The binder covers a patch of strands and neighboring loops on a zinc ribbon domain-containing protein from Methanomassiliicoccales. The patch mixes nonpolar side chains with charged ones.

Target sequence: MTVGYVRFFVCEKCGKRIELAWGMSYLYGWGNTELLERIDSGKYGRKAKEVRGSHQEALCHLEDHPFICRCGHIEDCKSLVMISNDLSKPEVYYSSEHMCPVCNKRMRPLKESDEIRCPGCGGEMEEDLKSMIIID

The starting minibinder has 73 residues and meets this surface mainly through its first and third helices.

Starting sequence: GLSPAQQAIVELIYKKFAKLVKDYPPEVKRRAFELLDPAIREILKETKDIDEIFRKMRYVMTIILYREELKQQ

Co-folded model of the target and the binder:
């Protein structure tokens, strides 16, 4: 019902370990009326409600994705995402914004090319590929 | 040509999709893969970031499966 993975990172200097998750908990829309009701009632904000109203065909789900701040803070975020029902041009109509708890600036999704720094000592984080978990 | 990372993601997606549709009638299964193939190619053409490729491919799988489930209702 879901597809995703958890990746593990270990600090080269101090050994601190973090885990980050990518994926979807509600990838398929069957029986997900609770999420739709929450969006339509405004629980995810006015913009989400308006986008849903403008795109009644959109598939709505909650997505796990790491976010990173300019200040170096990184954390898993659960985002409401609305996508087109269009195979030739899948596009994102809406995605939740996340504010950094350290500096209160808007965070962005982590990219593969981003370097991850240890939150404890600032050392370089290395991915532990032997520990990667595929969520089925 | 695909990079090793791109190839790994593509293989993961196709393996997962095959598992998700394994109980579909053969013609429905064939139709599902006929929709998946070109969508995967377009994503790889337009997107280079591996995590974004994975996200978009998951979205394509979601759309295909949702449409097939609606036909059963």
């Amino acid at each position: 019902m879901t597809v995703g993975y958890v990746r593990f990172f270990v600090c080269e200097k101090c050994g601190k370990r973090i885990e980050l998750a990518w994926g979807m908990s509600y990838l398929y829309g069957w029986g997900n009326t609770e999420l739709l009701e929450r969006i339509d009632s405004g629980k995810y904000g006015r913009k989400a409600k308006e986008v849903r109203g403008s795109h009644q065909e959109a598939l709505c789900h909650l997505e796990d994705h790491p976010f990173i701040c300019r200040c170096g803070h990184i954390e898993d975020c659960k985002s409401l995402v609305m996508i087109s029902n269009d195979l030739s041009k899948p596009e994102v109509y809406y995605s939740s914004e996340h504010m950094c708890p350290v500096c209160n600036k808007r965070m962005r999704p982590l990219k593969e090319s981003d370097e991850i720094r240890c939150p404890g000592c600032g050392g370089e984080m290395e991915e532990d590929l032997k520990s990667m978990i595929i969520i089925d | 040509g695909l990079s090793p990372a791109q190839q790994a993601i593509v293989e993961l997606i196709y393996k997962k999709f095959a598992k998700l549709v394994k109980d579909y009638p053969p013609e429905v299964k064939r139709r599902a893969f006929e929709l998946l193939d070109p969508a995967i190619r377009e994503i790889l053409k337009e997107t280079k970031d591996i995590d974004e490729i994975f996200r978009k491919m998951r979205y394509v799988m979601t759309i295909i499966l949702y449409r097939e489930e609606l036909k059963q209702q």

All structures and binding effects described here are computed predictions, not measurements. Each mutant is built on the best design so far and compared with it. Changes are always in the binder, and the residues they touch belong to the target.

The first mutant, I50P+Y66A, alters helix 3, where Ile50 rests on target Glu112 and Tyr66 on target Leu59. With these changes, the binder is predicted to hold the target far more firmly, and both are kept. The new residues have the same partners. Proline may suit the start of the helix and alanine may relieve crowding, but their contributions cannot be separated.

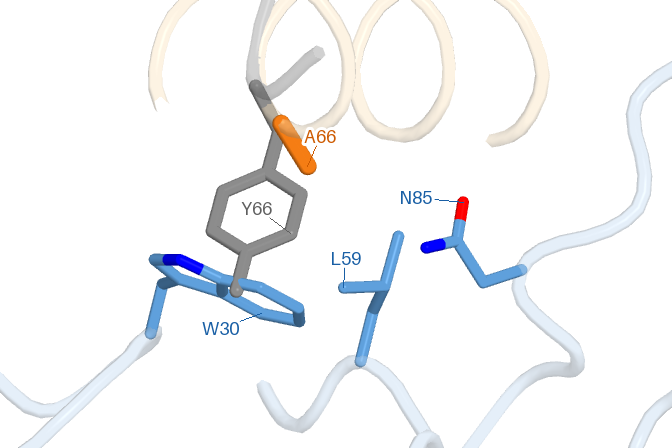
Y66A beside target Trp30, Leu59 and Asn85, with the old side chain gray, the new one orange and target residues blue. Each close-up shows one of several predicted models, with close polar atoms joined by dashes; some don't hold up in repeat predictions, and the text doesn't count them.

In D51I+V60T, Asp51 hydrogen-bonds to target Tyr5 and Trp22 and forms a salt bridge with Arg7, while Val60 contacts target Leu87. The predicted call is far worse. Ile51 lies against Trp22, Lys111 and Glu112, and Thr60 only grazes Leu87. Losing the polar network probably contributes.

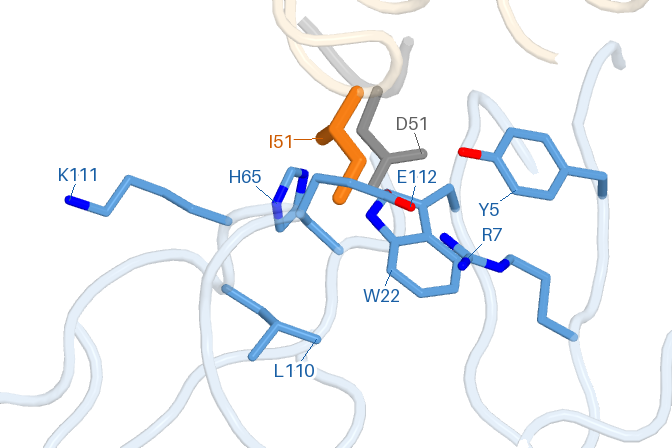
D51I among target Tyr5, Arg7, Trp22 and Glu112.

D49V+L70M replaces loop residue Asp49, which hydrogen-bonds to the backbone of target Glu112, and Leu70, which brushes target Asn85. Predicted affinity falls steeply. No reliable bound arrangement emerges, so new contacts offer no explanation.

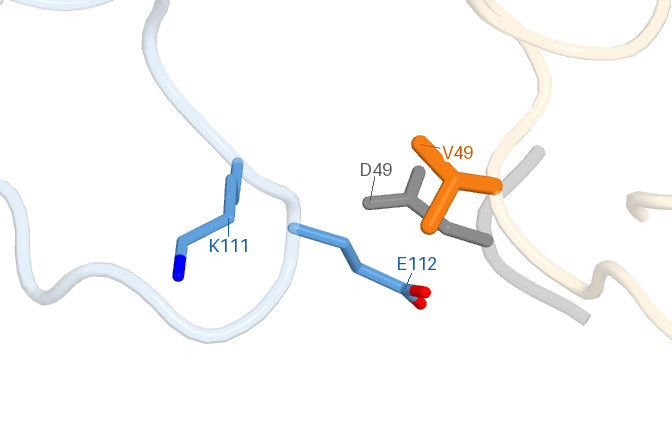
D49V, laid onto the earlier design's pose, near target Lys111 and Glu112.

K16E+D49E+R58Y involves Asp49 again, along with Lys16, which touches target Thr2, Val3 and Asp136, and Arg58, which lies on target Gly23 and Met24 and pairs with Glu63. The modelled binder holds the target less firmly. Glu16 retains only Val3, Glu49 loses the backbone bond, and Tyr58 contacts Met24 and His61. The lost polar contacts may outweigh the ring's packing.

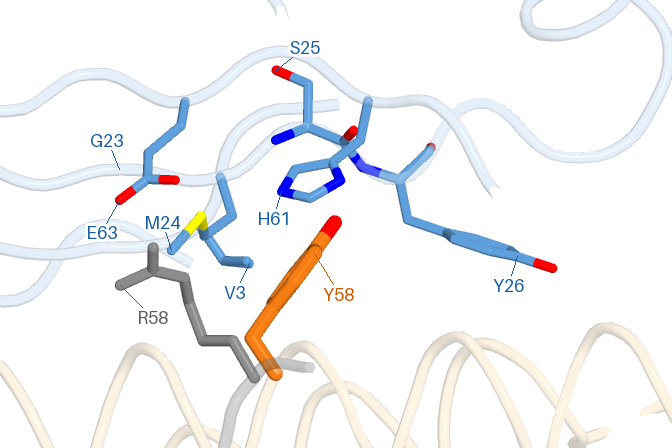
R58Y near target Met24, His61 and Glu63.

L12V+L20I changes helix 1, where Leu12 sits against target Val3, Gly4, Ile134 and Asp136, and Leu20 has no consistent partner. The computed verdict is far worse. The binder shifts, with Ile20 reaching Val3 and Val12 making no lasting contact. Valine may be too short for this site.

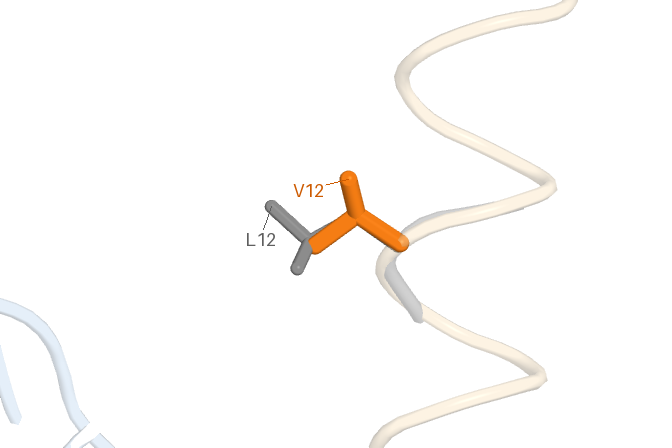
L12V, with the old binder laid onto the new pose and no target residue close enough to draw.

I9A+D51F+Y59M replaces Ile9, which touches target Tyr5, the networked Asp51, and Tyr59, which lies on target His61 and Ile83 and hydrogen-bonds to Glu63. Expected affinity drops sharply. The binder moves, Ala9 loses contact, Phe51 skims Glu112, and Met59 meets Pro90 and Glu91. Removing several anchors together probably unseats it.

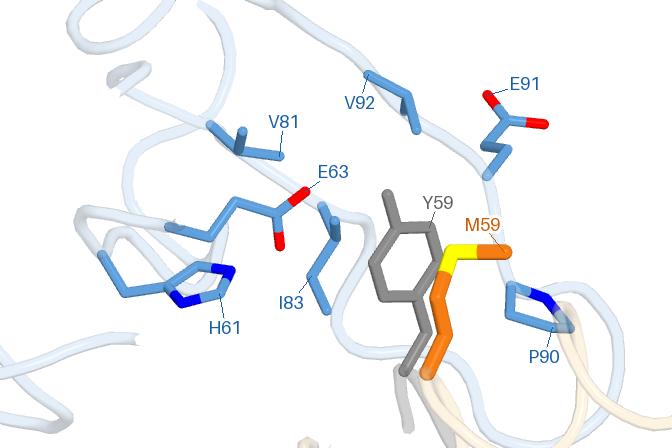
Y59M with target His61, Glu63, Ile83, Pro90 and Glu91.

K16E+D49E revisits the residues bonded to the backbones of target Thr2 and Glu112, this time leaving Arg58 alone. The binder is predicted to hold the target far less firmly. Glu16 touches Val3 and Ile134, both backbone bonds vanish, and binder Asp51 loses its salt bridge. The same pair fares less badly with R58Y, suggesting that the ring helps in that setting.

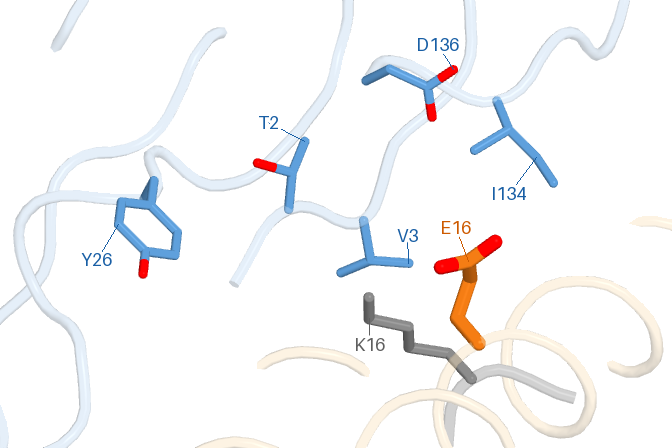
K16E near target Thr2, Val3, Ile134 and Asp136.

L20F+R58H changes the unengaged Leu20 and the Arg58 that spans target Gly23, Met24 and Glu63. The prediction is far worse. The complex cannot be modelled with confidence, leaving the cause unresolved.

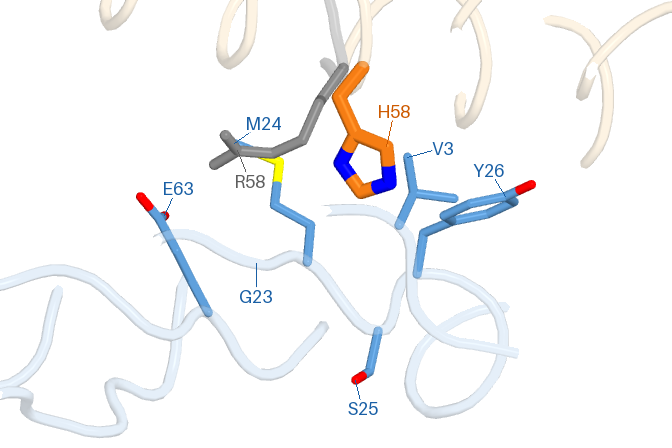
R58H near target Gly23, Met24 and Glu63.

L12M+D51S+R58F alters Leu12 by target Val3 and Ile134, Asp51 by target Arg7, and Arg58 by target Met24. Computed affinity holds about steady, so the changes are not adopted. Met12 keeps most of leucine's partners, Ser51 touches only Trp22, and Phe58 covers Val3 and Met24. Aromatic packing may offset the lost polar bonds, or a small polar residue may be tolerable at 51.

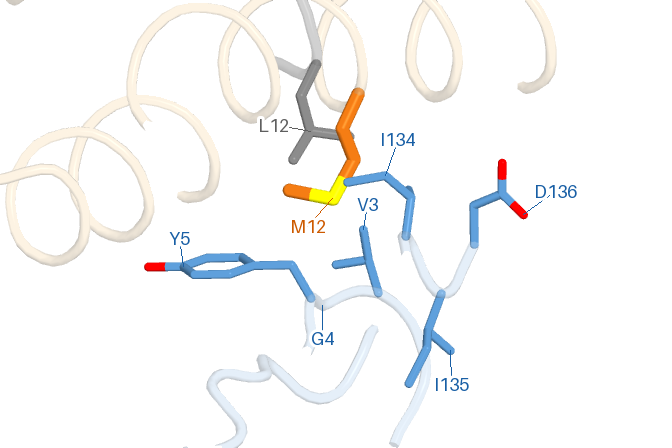
L12M against target Val3, Gly4 and Ile134.

L12M+T62M pairs the same change at Leu12 with one at Thr62, which rests on target Leu59. The modelled grip weakens. Met12 touches Val3, Tyr5 and Ile134, while Met62 spreads across Tyr28, Leu59, His61 and Ile83. These broader contacts do not explain the decline.

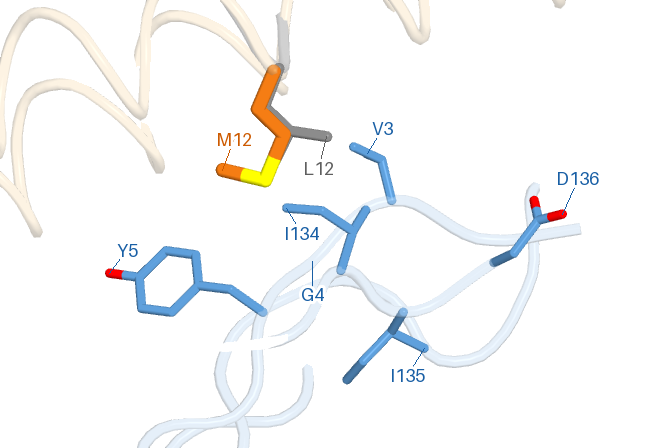
L12M beside target Val3, Tyr5 and Ile134.

K16E+R58F replaces Lys16, bonded to the backbone of target Thr2, and Arg58, paired with target Glu63. The predicted call is better, and this becomes the best design so far. Glu16 hydrogen-bonds to Tyr26, and Phe58 nestles against Met24, Tyr26 and His61. A ring plausibly suits this methionine and aromatic surface, although neither change is isolated.

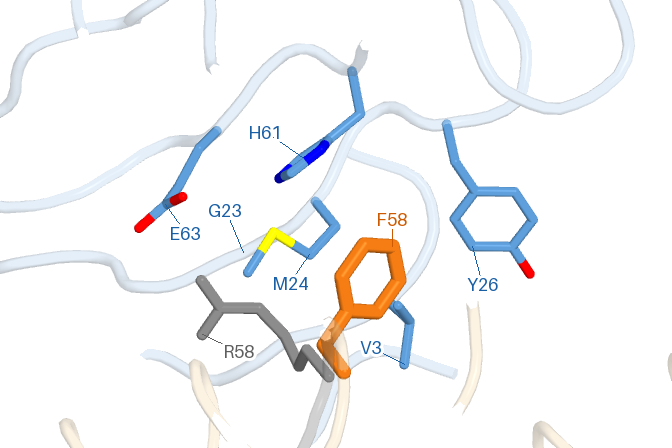
R58F among target Met24, Tyr26 and His61.

A39K+F58Y+R67Q changes Ala39 in helix 2, which has no regular partner, the newly installed Phe58 over target Met24, and Arg67, which grazes target Leu87. Predicted affinity rises, and all three are carried forward. Lys39 hydrogen-bonds to the backbone of Leu87, Gln67 bonds to Asn85 and its backbone, and Tyr58 contacts Val3, Met24 and His61. The added bonds may secure that target loop.

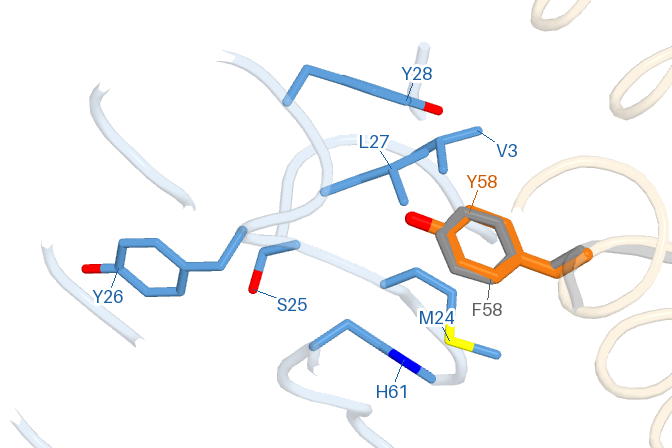
F58Y near target Val3, Met24 and His61.

L20Q+Y58F replaces Leu20, now touching target Tyr28, and Tyr58 over target Met24. With it, the binder is expected to hold the target about as firmly, and the best design so far stays. Gln20 hardly reaches Tyr26, and Phe58 regains its earlier partners. The tyrosine hydroxyl therefore seems dispensable.

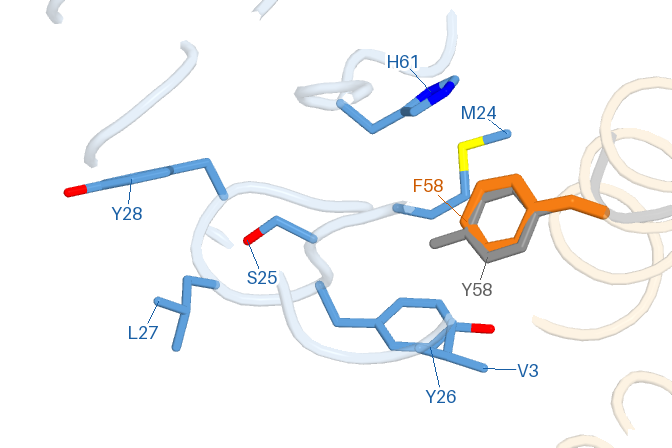
Y58F near target Met24, Tyr26 and His61.

I9V+T62M+A66Y alters Ile9 on target Tyr5, Thr62 on target Leu27 and Leu59, and Ala66, also on Leu59. The computed verdict is worse. Val9 keeps Tyr5, Met62 extends to His61 and Ile83, and Tyr66 reaches Asn85, while binder Gln67 loses its backbone bond. Extra bulk around Leu59 may disturb the fit, consistent with the earlier mutants at 62 and 66.

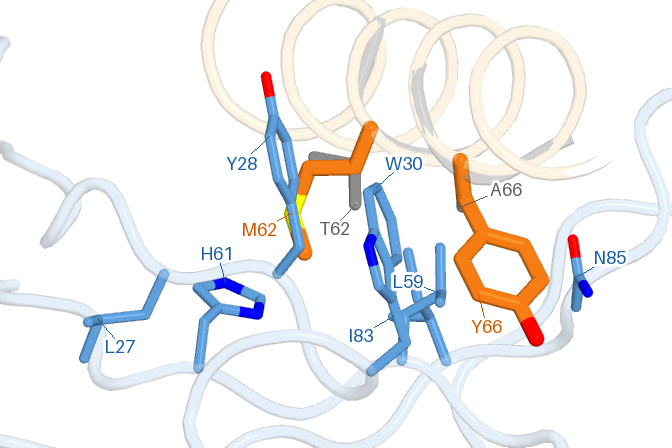
T62M and A66Y around target Leu59, His61, Ile83 and Asn85.

A5Q+K15R changes Ala5, which brushes target Arg7 and Met132, and Lys15, which forms a salt bridge with target Asp136. Modelled affinity holds roughly steady, and neither change is kept. Gln5 bonds to Glu127 and touches Leu129 and Met132, while Arg15 preserves the bridge. Contacts at this edge may add little because water competes for them.

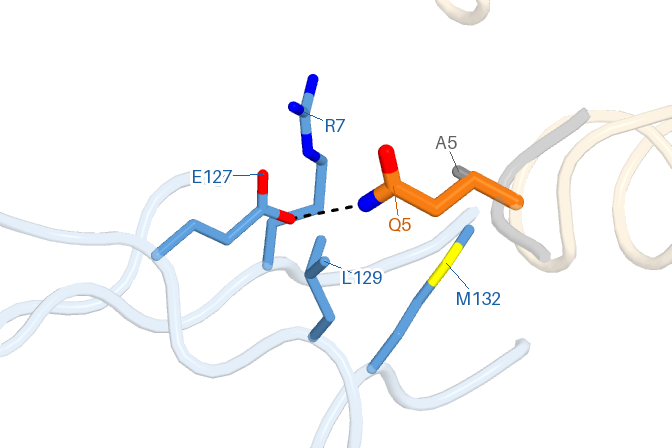
A5Q near target Glu127, Leu129 and Met132.

L12S+R55M+Y58F replaces Leu12 on target Val3, Gly4 and Ile134, Arg55, which lies on target Met24 and pairs with Glu63, and Tyr58 beside it. The binder is predicted to hold the target much less firmly. No dependable pose is found. Since Phe58 is tolerated elsewhere, the lost leucine packing or salt bridge is the likelier cause.

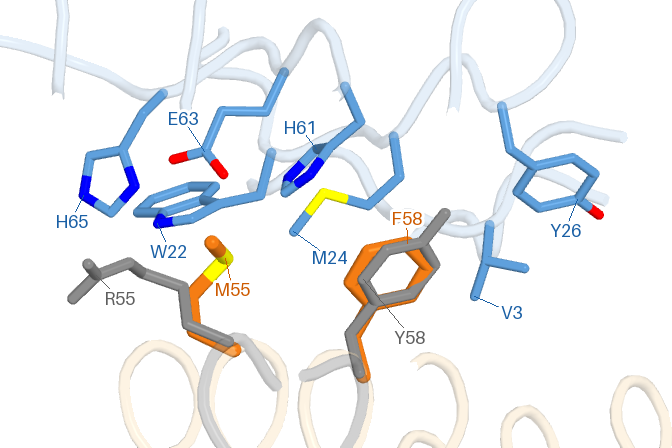
Y58F and R55M near target Met24, His61 and Glu63.

I9M+K19T changes Ile9 on target Tyr5 and Lys19, which hydrogen-bonds to the backbone of target Asp136. The predicted call is no real difference, so the changes are dropped. Met9 keeps Tyr5 and adds Met132, while Thr19 disengages. Either both positions are forgiving or the effects cancel.

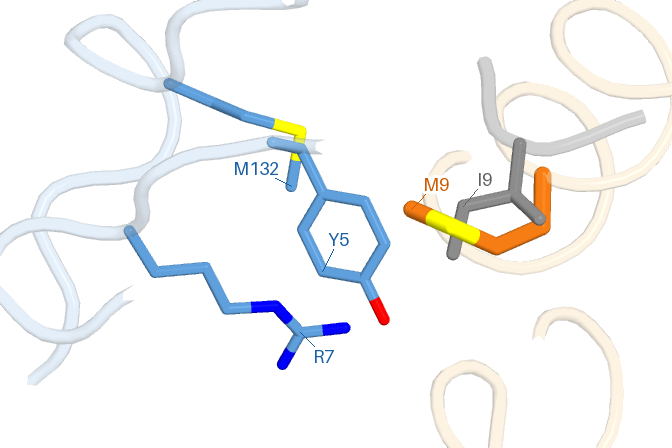
I9M beside target Tyr5 and Met132.

The best design overall carries K16E+A39K+I50P+R58Y+Y66A+R67Q and is predicted to bind far better than the start, with a confidently modelled interface.

Final sequence: GLSPAQQAIVELIYKEFAKLVKDYPPEVKRRAFELLDPKIREILKETKDPDEIFRKMYYVMTIILAQEELKQQ

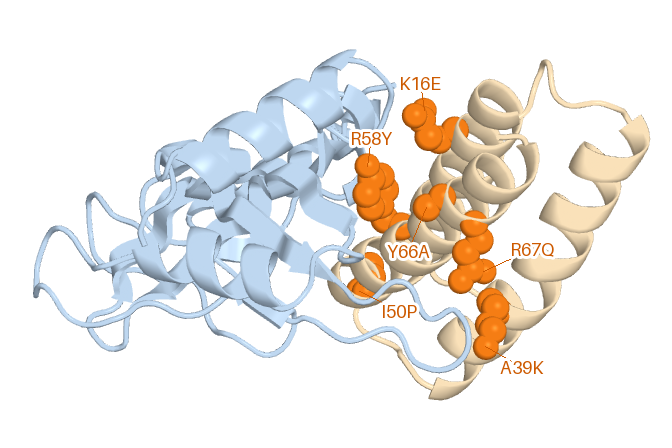
The final complex, with the target pale blue, the binder pale orange and side chains that differ from the start as orange spheres.

The predictions favor a nonpolar core bordered by well-placed polar groups. At binder position 12, they favor leucine against target Val3 and Ile134, and at 58, phenylalanine or tyrosine over target Met24 and His61. Binder Phe54 and Ile63 supply further packing, though neither is varied. The preferred designs retain Asp49 by target Glu112, Asp51 by target Tyr5 and Arg7, and Arg55 and Tyr59 at target Glu63. They also place Lys39 and Gln67 along the target's Asn85 to Leu87 loop, and compact residues at 62 and 66 over target Leu59.

Because the changes come in groups, the warnings are inferences. The predictions disfavor shortening binder Leu12, replacing Asp49, putting large nonpolar side chains at 51, and adding bulk at 62 or 66.